# Designing a nanobody against UPF0102 protein KGQ79_01035

This site sets greasy side chains beside charged residues and exposed backbone, spread over a helix, strands and loops. A binder must cover the nonpolar surface without leaving polar groups unpartnered. The target is UPF0102 protein KGQ79_01035 from Pseudomonadota, and the binder is a 112-residue nanobody. All structures and changes in binding here are predicted, not measured.

Target sequence: MANSAYPHIAPRGNPIAPARAGKAKRRQAETLGRRAEDEVAALLRGKGYRILAVRLKTGGGEIDIVAADRQCLVFVEVKARPSFSEAAYAVSARQQARLIQSASIALAQNESWARPDIRFDVALVTAGGIQFIENAICIN

Starting nanobody: EVQLVESGGGLVQAGGSLRLSCVASGINVDLLFMAWYRQPPGNERDWVATILSDYAYYADSVKGRFTVSRDNAKNTLYLQMNSLEPEDTATYYCWDIIRRIWGQGTLVTVSS

Backbone model:
Amino acid sequence: MANSAYPHIAPRGNPIAPARAGKAKRRQAETLGRRAEDEVAALLRGKGYRILAVRLKTGGGEIDIVAADRQCLVFVEVKARPSFSEAAYAVSARQQARLIQSASIALAQNESWARPDIRFDVALVTAGGIQFIENAICIN
Amino acid sequence: EVQLVESGGGLVQAGGSLRLSCVASGINVDLLFMAWYRQPPGNERDWVATILSDYAYYADSVKGRFTVSRDNAKNTLYLQMNSLEPEDTATYYCWDIIRRIWGQGTLVTVSS
Repeated sequence: MANSAYPHIAPRGNPIAPARAGKAKRRQAETLGRRAEDEVAALLRGKGYRILAVRLKTGGGEIDIVAADRQCLVFVEVKARPSFSEAAYAVSARQQARLIQSASIALAQNESWARPDIRFDVALVTAGGIQFIENAICIN
Repeated sequence: EVQLVESGGGLVQAGGSLRLSCVASGINVDLLFMAWYRQPPGNERDWVATILSDYAYYADSVKGRFTVSRDNAKNTLYLQMNSLEPEDTATYYCWDIIRRIWGQGTLVTVSS
């Protein structure tokens, strides 16, 4: 099971009936963003992970999803992009540093989350579905 | 291009102690997210300990006997191993969790 088992799940959002076009579009985009994280969490549950937190705020920053199975604690960055590309899932050095620090704080405050292995993944959400990129913050 | 080099292994009597070192070179690394693994002769690699910044945790088999620590000024990760048992005989590896890089390994042999 090296790659994602769910590469073809497409967002199924219906347009929200607009009160005004510009404001309705912004609210629809915000709703789809939150839905993207919820859909990623659901896919992770289907892969056998327990979801420990969603949009976890720490003193070092926010972590989109914290998940674990018996062997691995996984920190997931959710990226919503128009299409798939290597640039779409790239995590800048600054973003990597913040995520790493946030993960350290999160684990220190939640010692029961400890697992033998730790991973930093990206879930890339596009119109074509959700793709998981394992260990994505180590890719240059 | 980070390289990890372990040292400090050797032959020790049961009940003895050793301190292993893992020195990072190439790029200035902080070693914040590191682990120790070991591979007993003829067996798979087993997890030993993990350190995340200042928080460390251990496999049940070594808890209370092994301590992981870090010296950032020397770019060095340590594994202090006390009360060694013959079952601790293995090649010990450091692991960089973020970069997914193994060190070369250092052999520890614990004789009865």

Numbering is sequential along each chain, rather than by an antibody scheme. Edits are always in the binder, and each candidate is compared with the working design, the best so far.

## 1. Y57Q

In CDR2, Y57 rests against the target's A114 and R115 and hydrogen-bonds to the R115 backbone. Glutamine is expected to reduce affinity sharply. No reliable pose emerges; it may neither replace the ring's packing nor place its amide well.

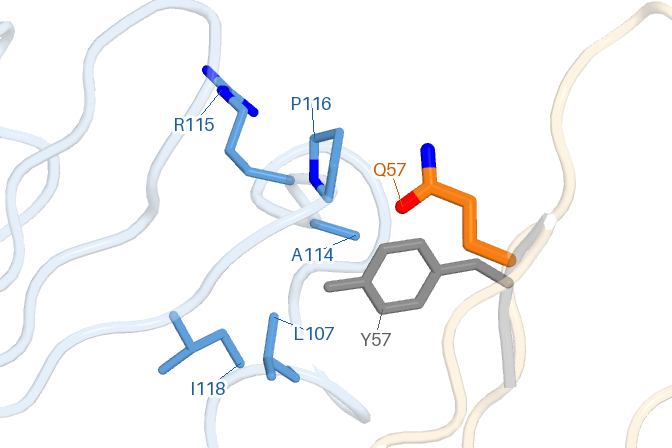
Y57Q near target A114, R115 and P116, with the old side chain gray, the new one orange and target residues blue. These views use one predicted model apiece and draw its polar contacts as dashes; the text counts only contacts that most of the models share.

## 2. Y57N+I98Q+R100N

Besides Y57, this candidate changes two CDR3 residues. I98 touches target I100, F120 and C138, while R100 forms a salt bridge with target D117 and bonds to the I118 backbone. The set is expected to hurt badly. The binder has no convincing placement, plausibly because nonpolar packing and a charge pair vanish together.

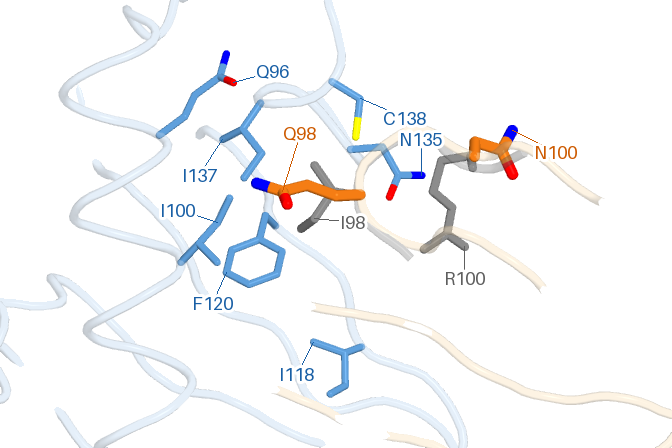
I98Q+R100N, overlaid on the earlier pose, near target I100, F120 and N135.

## 3. I97R

I97 in CDR3 packs against target I118. Arginine is expected to enhance affinity greatly and enters the working design. It hydrogen-bonds to the I118 backbone, probably satisfying a polar group that isoleucine cannot. Binder F33 now covers target I118, and binder L52 moves toward target I100 and A103.

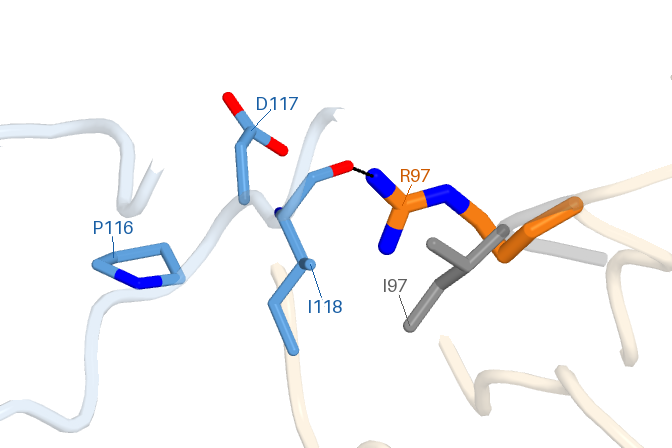
I97R beside target P116, D117 and I118.

## 4. L52V+Y55I+Y57I

These CDR2 residues span the site: L52 touches target I100, A103, S104 and F120; Y55 touches S104, L107, A108 and E111; Y57 touches A114, R115 and I118. The combination is expected to reduce affinity. V52 retains only S104, I55 loses L107 and E111, and I57 cannot bond to the R115 backbone. Shorter reach and the lost bond may both contribute.

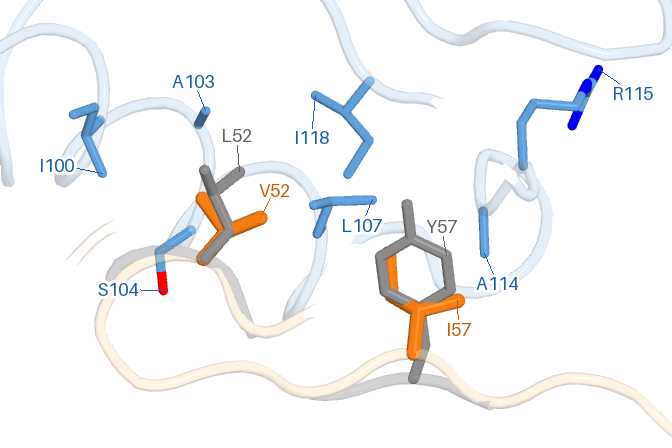
L52V+Y57I, with the old binder overlaid, near target S104, L107 and A114.

## 5. L52G

L52 lies against the target helix and F120, its backbone bonded to target S104. Removing the side chain is expected to hurt severely. The model finds no dependable pose, suggesting that leucine's nonpolar bulk anchors the loop.

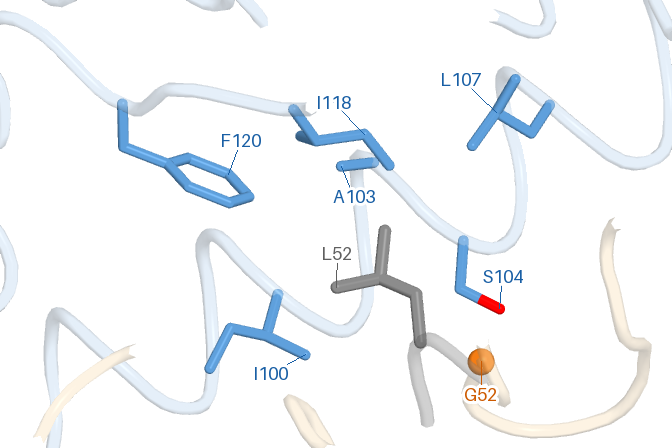
L52G, overlaid on the earlier pose, near target I100, A103 and F120.

## 6. L52Q

The same leucine, lodged among target I100, A103 and F120, becomes glutamine. A large drop in affinity is expected. The binder docks differently, with Q52 against target L107. An amide seems a poor match for leucine's greasy niche.

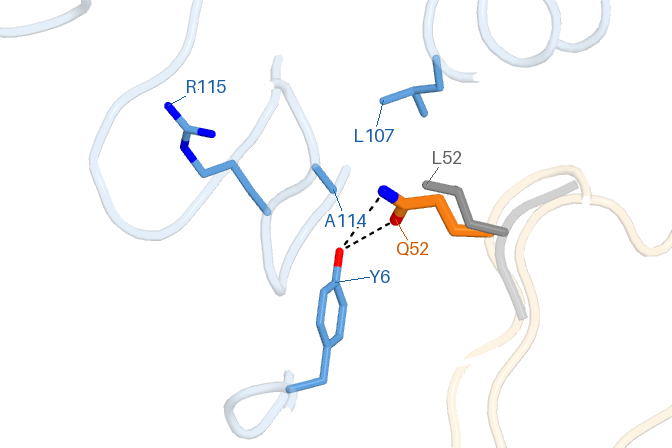
L52Q, with the old binder overlaid, near target Y6, L107 and R115.

## 7. Y55P

Y55 lies along the target helix from S104 to E111 and makes a backbone hydrogen bond to S104. Proline is expected to hurt greatly, and no pose is trustworthy. It removes both the aromatic face and the backbone NH, and may distort the loop.

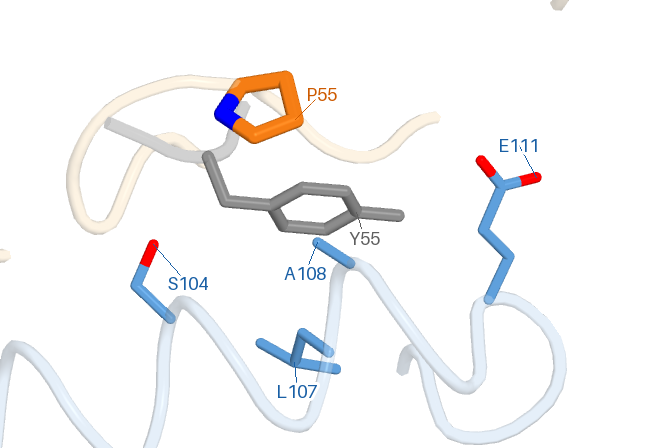
Y55P beside target S104, L107, A108 and E111.

## 8. Y55R

Arginine replaces the tyrosine that covers target L107 and A108 and reaches E111. This edit is expected to reduce affinity steeply. The pose is again unresolved, so the ring's packing probably matters more than any attraction to E111.

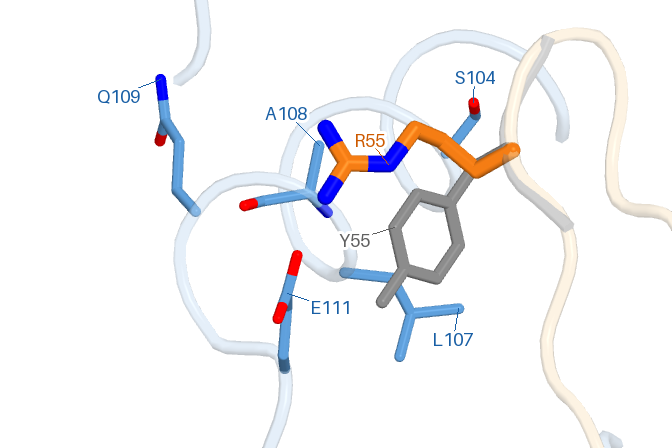
Y55R, overlaid on the earlier pose, near target L107, A108 and E111.

## 9. L52P+S53H+R97G

L52 packs on the target helix, neighboring S53 hydrogen-bonds to target Q101, and R97 bonds to the target's I118 backbone. Changing all three is expected to hurt heavily. The pose shifts: P52 meets Q101 and S104, H53 and G97 only graze the target, and binder Y55 leaves L107 and A108. Both loops seem to lose their footing, though no edit can be singled out.

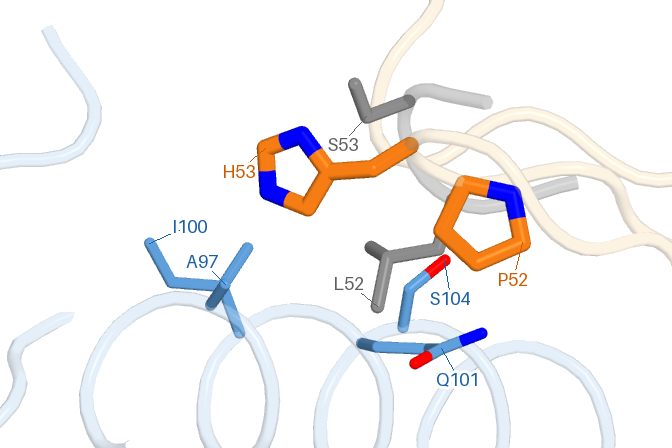
L52P+S53H, with the old binder overlaid, near target I100, Q101 and S104.

## 10. R99T

R99 in CDR3 just brushes target I139. Threonine is expected to leave affinity about unchanged and is not kept. It makes no lasting contact, consistent with a peripheral position.

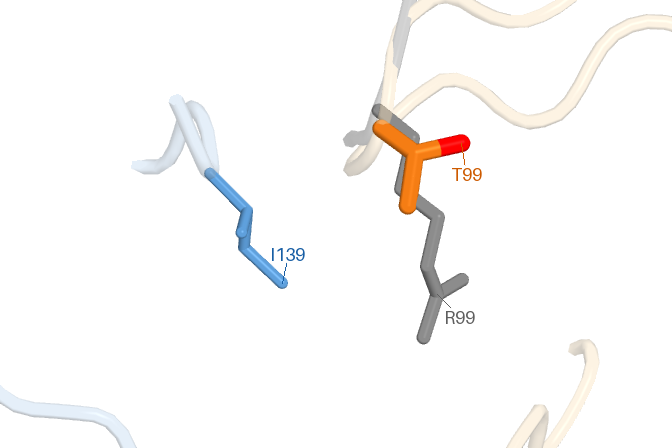
R99T near target I139.

## 11. Y57R

Y57 packs on target A114, R115 and I118 and bonds to the R115 backbone. Arginine is expected to hurt. The bond survives, but the packing goes, as do contacts of binder W47 with target P116 and binder Y55 with A108 and E111. A long cation may sit awkwardly beside target R115.

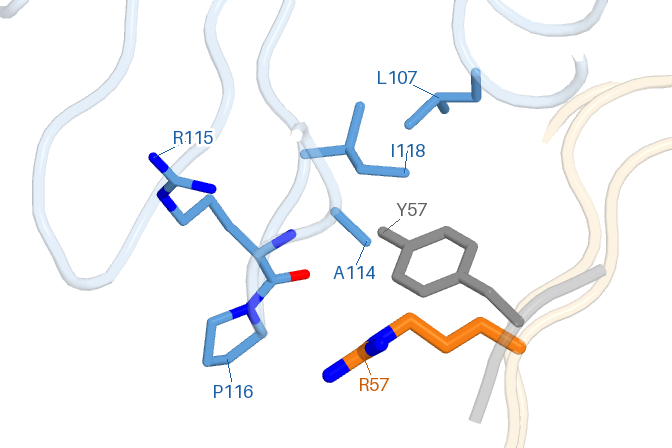
Y57R near target R115, P116 and I118.

## 12. Y57N

The same tyrosine, against target A114, R115 and I118, now becomes asparagine alone. This edit is expected to help and joins the working design. N57 keeps the R115 backbone bond while shedding the packing; binder Y55 also loses target A108 and E111. Contacts alone do not explain the gain. A short, neutral side chain may make the bond more comfortably than arginine or glutamine, although glutamine was tried only before I97R.

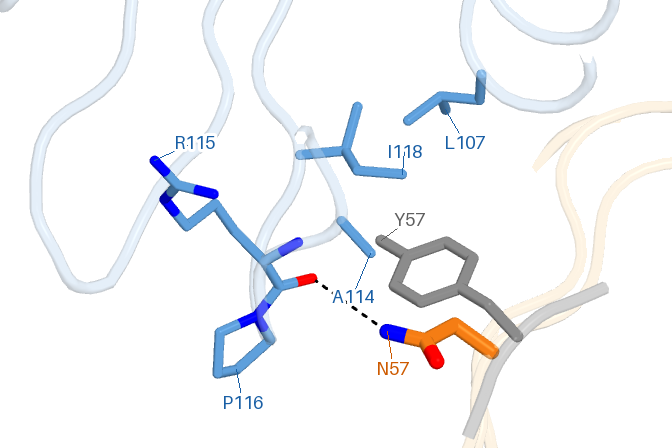
Y57N near target A114, R115 and P116.

## 13. D54Y+Y55R+R97G

D54 and Y55 make backbone bonds to target S104, and Y55 also covers L107 and I118. R97 now pairs with target D117 as well as the I118 backbone. The trio is expected to reduce affinity drastically. Y54 skims the helix, R55 packs only on A108, and G97 has no stable partner. Binder Y37 gains a bond to D117, but N57 loses its bond to R115. Y55R, damaging alone earlier, is a likely contributor.

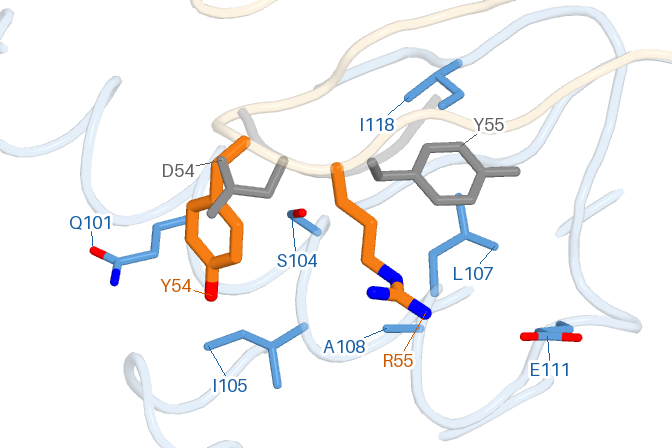
D54Y+Y55R near target Q101, S104 and A108.

## 14. I98Y

I98 sits against target I100, I137, C138 and I139. Tyrosine is expected to hurt substantially. It touches Q96, I100 and I137 and gains a backbone-to-backbone bond with I139, but leaves C138. The ring may fit poorly in this arrangement; the contacts do not account for so large a penalty.

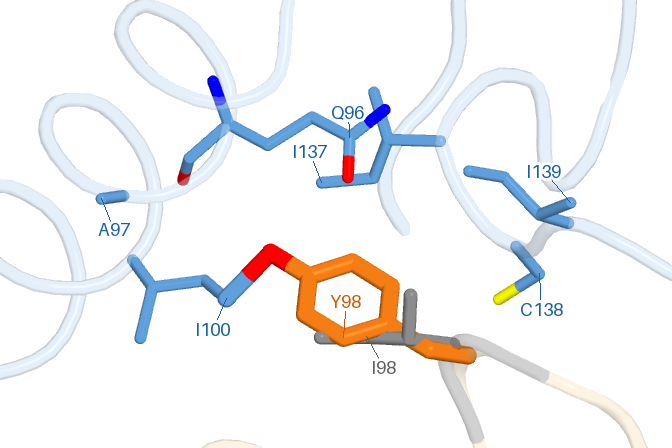
I98Y near target Q96, I100, I137 and I139.

## 15. F33V+S53V+I98Y

F33 in CDR1 covers target I118 and F120, S53 now only grazes the helix, and I98 touches I100 and I137 through I139. Together the edits are expected to enhance affinity, and all enter the working design. V33 retains both partners, V53 packs on Q101 and S104, and Y98 lies along N135, I137 and C138, with a backbone bond to N135. Binder L31 takes over target A97 and I100 from L32 and reaches I139. Since I98Y fares badly alone, the valines may permit a different fit, but their separate roles are unknown.

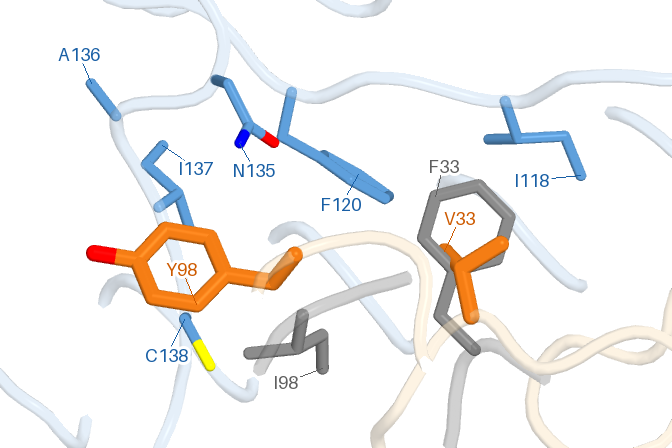
F33V+I98Y, with the old binder overlaid, near target I118, F120, N135 and I137.

## 16. V53H

V53 rests on target Q101 and S104. Histidine is expected to reduce affinity, so valine stays. H53 touches the same residues, leaving the cause unclear; a larger polar ring may fit less snugly.

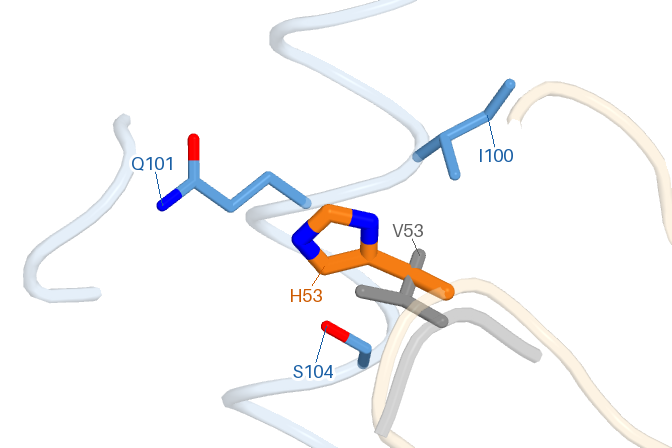
V53H beside target I100, Q101 and S104.

## What this target wants

The best design is candidate 15, carrying F33V+S53V+Y57N+I97R+I98Y. It has a confidently modelled interface and is expected to bind far better than the start.

Final sequence: EVQLVESGGGLVQAGGSLRLSCVASGINVDLLVMAWYRQPPGNERDWVATILVDYANYADSVKGRFTVSRDNAKNTLYLQMNSLEPEDTATYYCWDRYRRIWGQGTLVTVSS

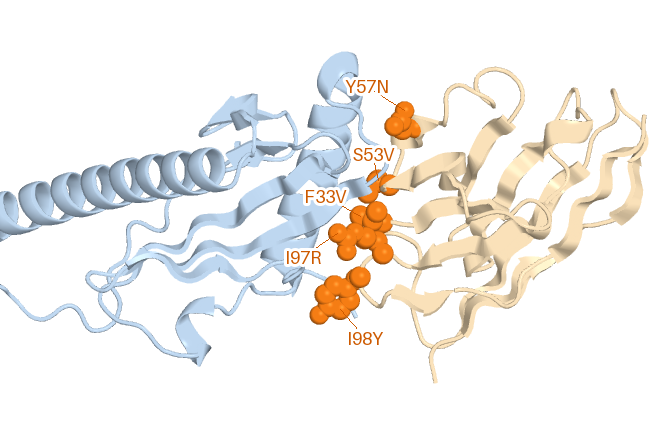
The final complex, with the target pale blue, the binder pale orange and side chains that differ from the start as orange spheres.

The predictions favor nonpolar cover for target I100, L107, I118 and F120. Binder L52 and Y55 are central to it, supported by L31 and V33, with a compact valine at 53 against the helix.

Along the polar edge, they favor asparagine at binder 57, bonded to the target's R115 backbone, while W47 and T50 bond to the P116 backbone. Arginine suits binder 97, where it ends up paired with target D117 despite the like charge of nearby R119. Tyrosine at binder 98 is favored only in the company of F33V+S53V, and position 99 appears to matter little.

The models argue against shrinking L52 or making it polar, replacing the Y55 ring, and placing glutamine or arginine at 57 or histidine at 53. They also show that an extra hydrogen bond need not improve a design, and that an edit's value can depend on the rest of the binder.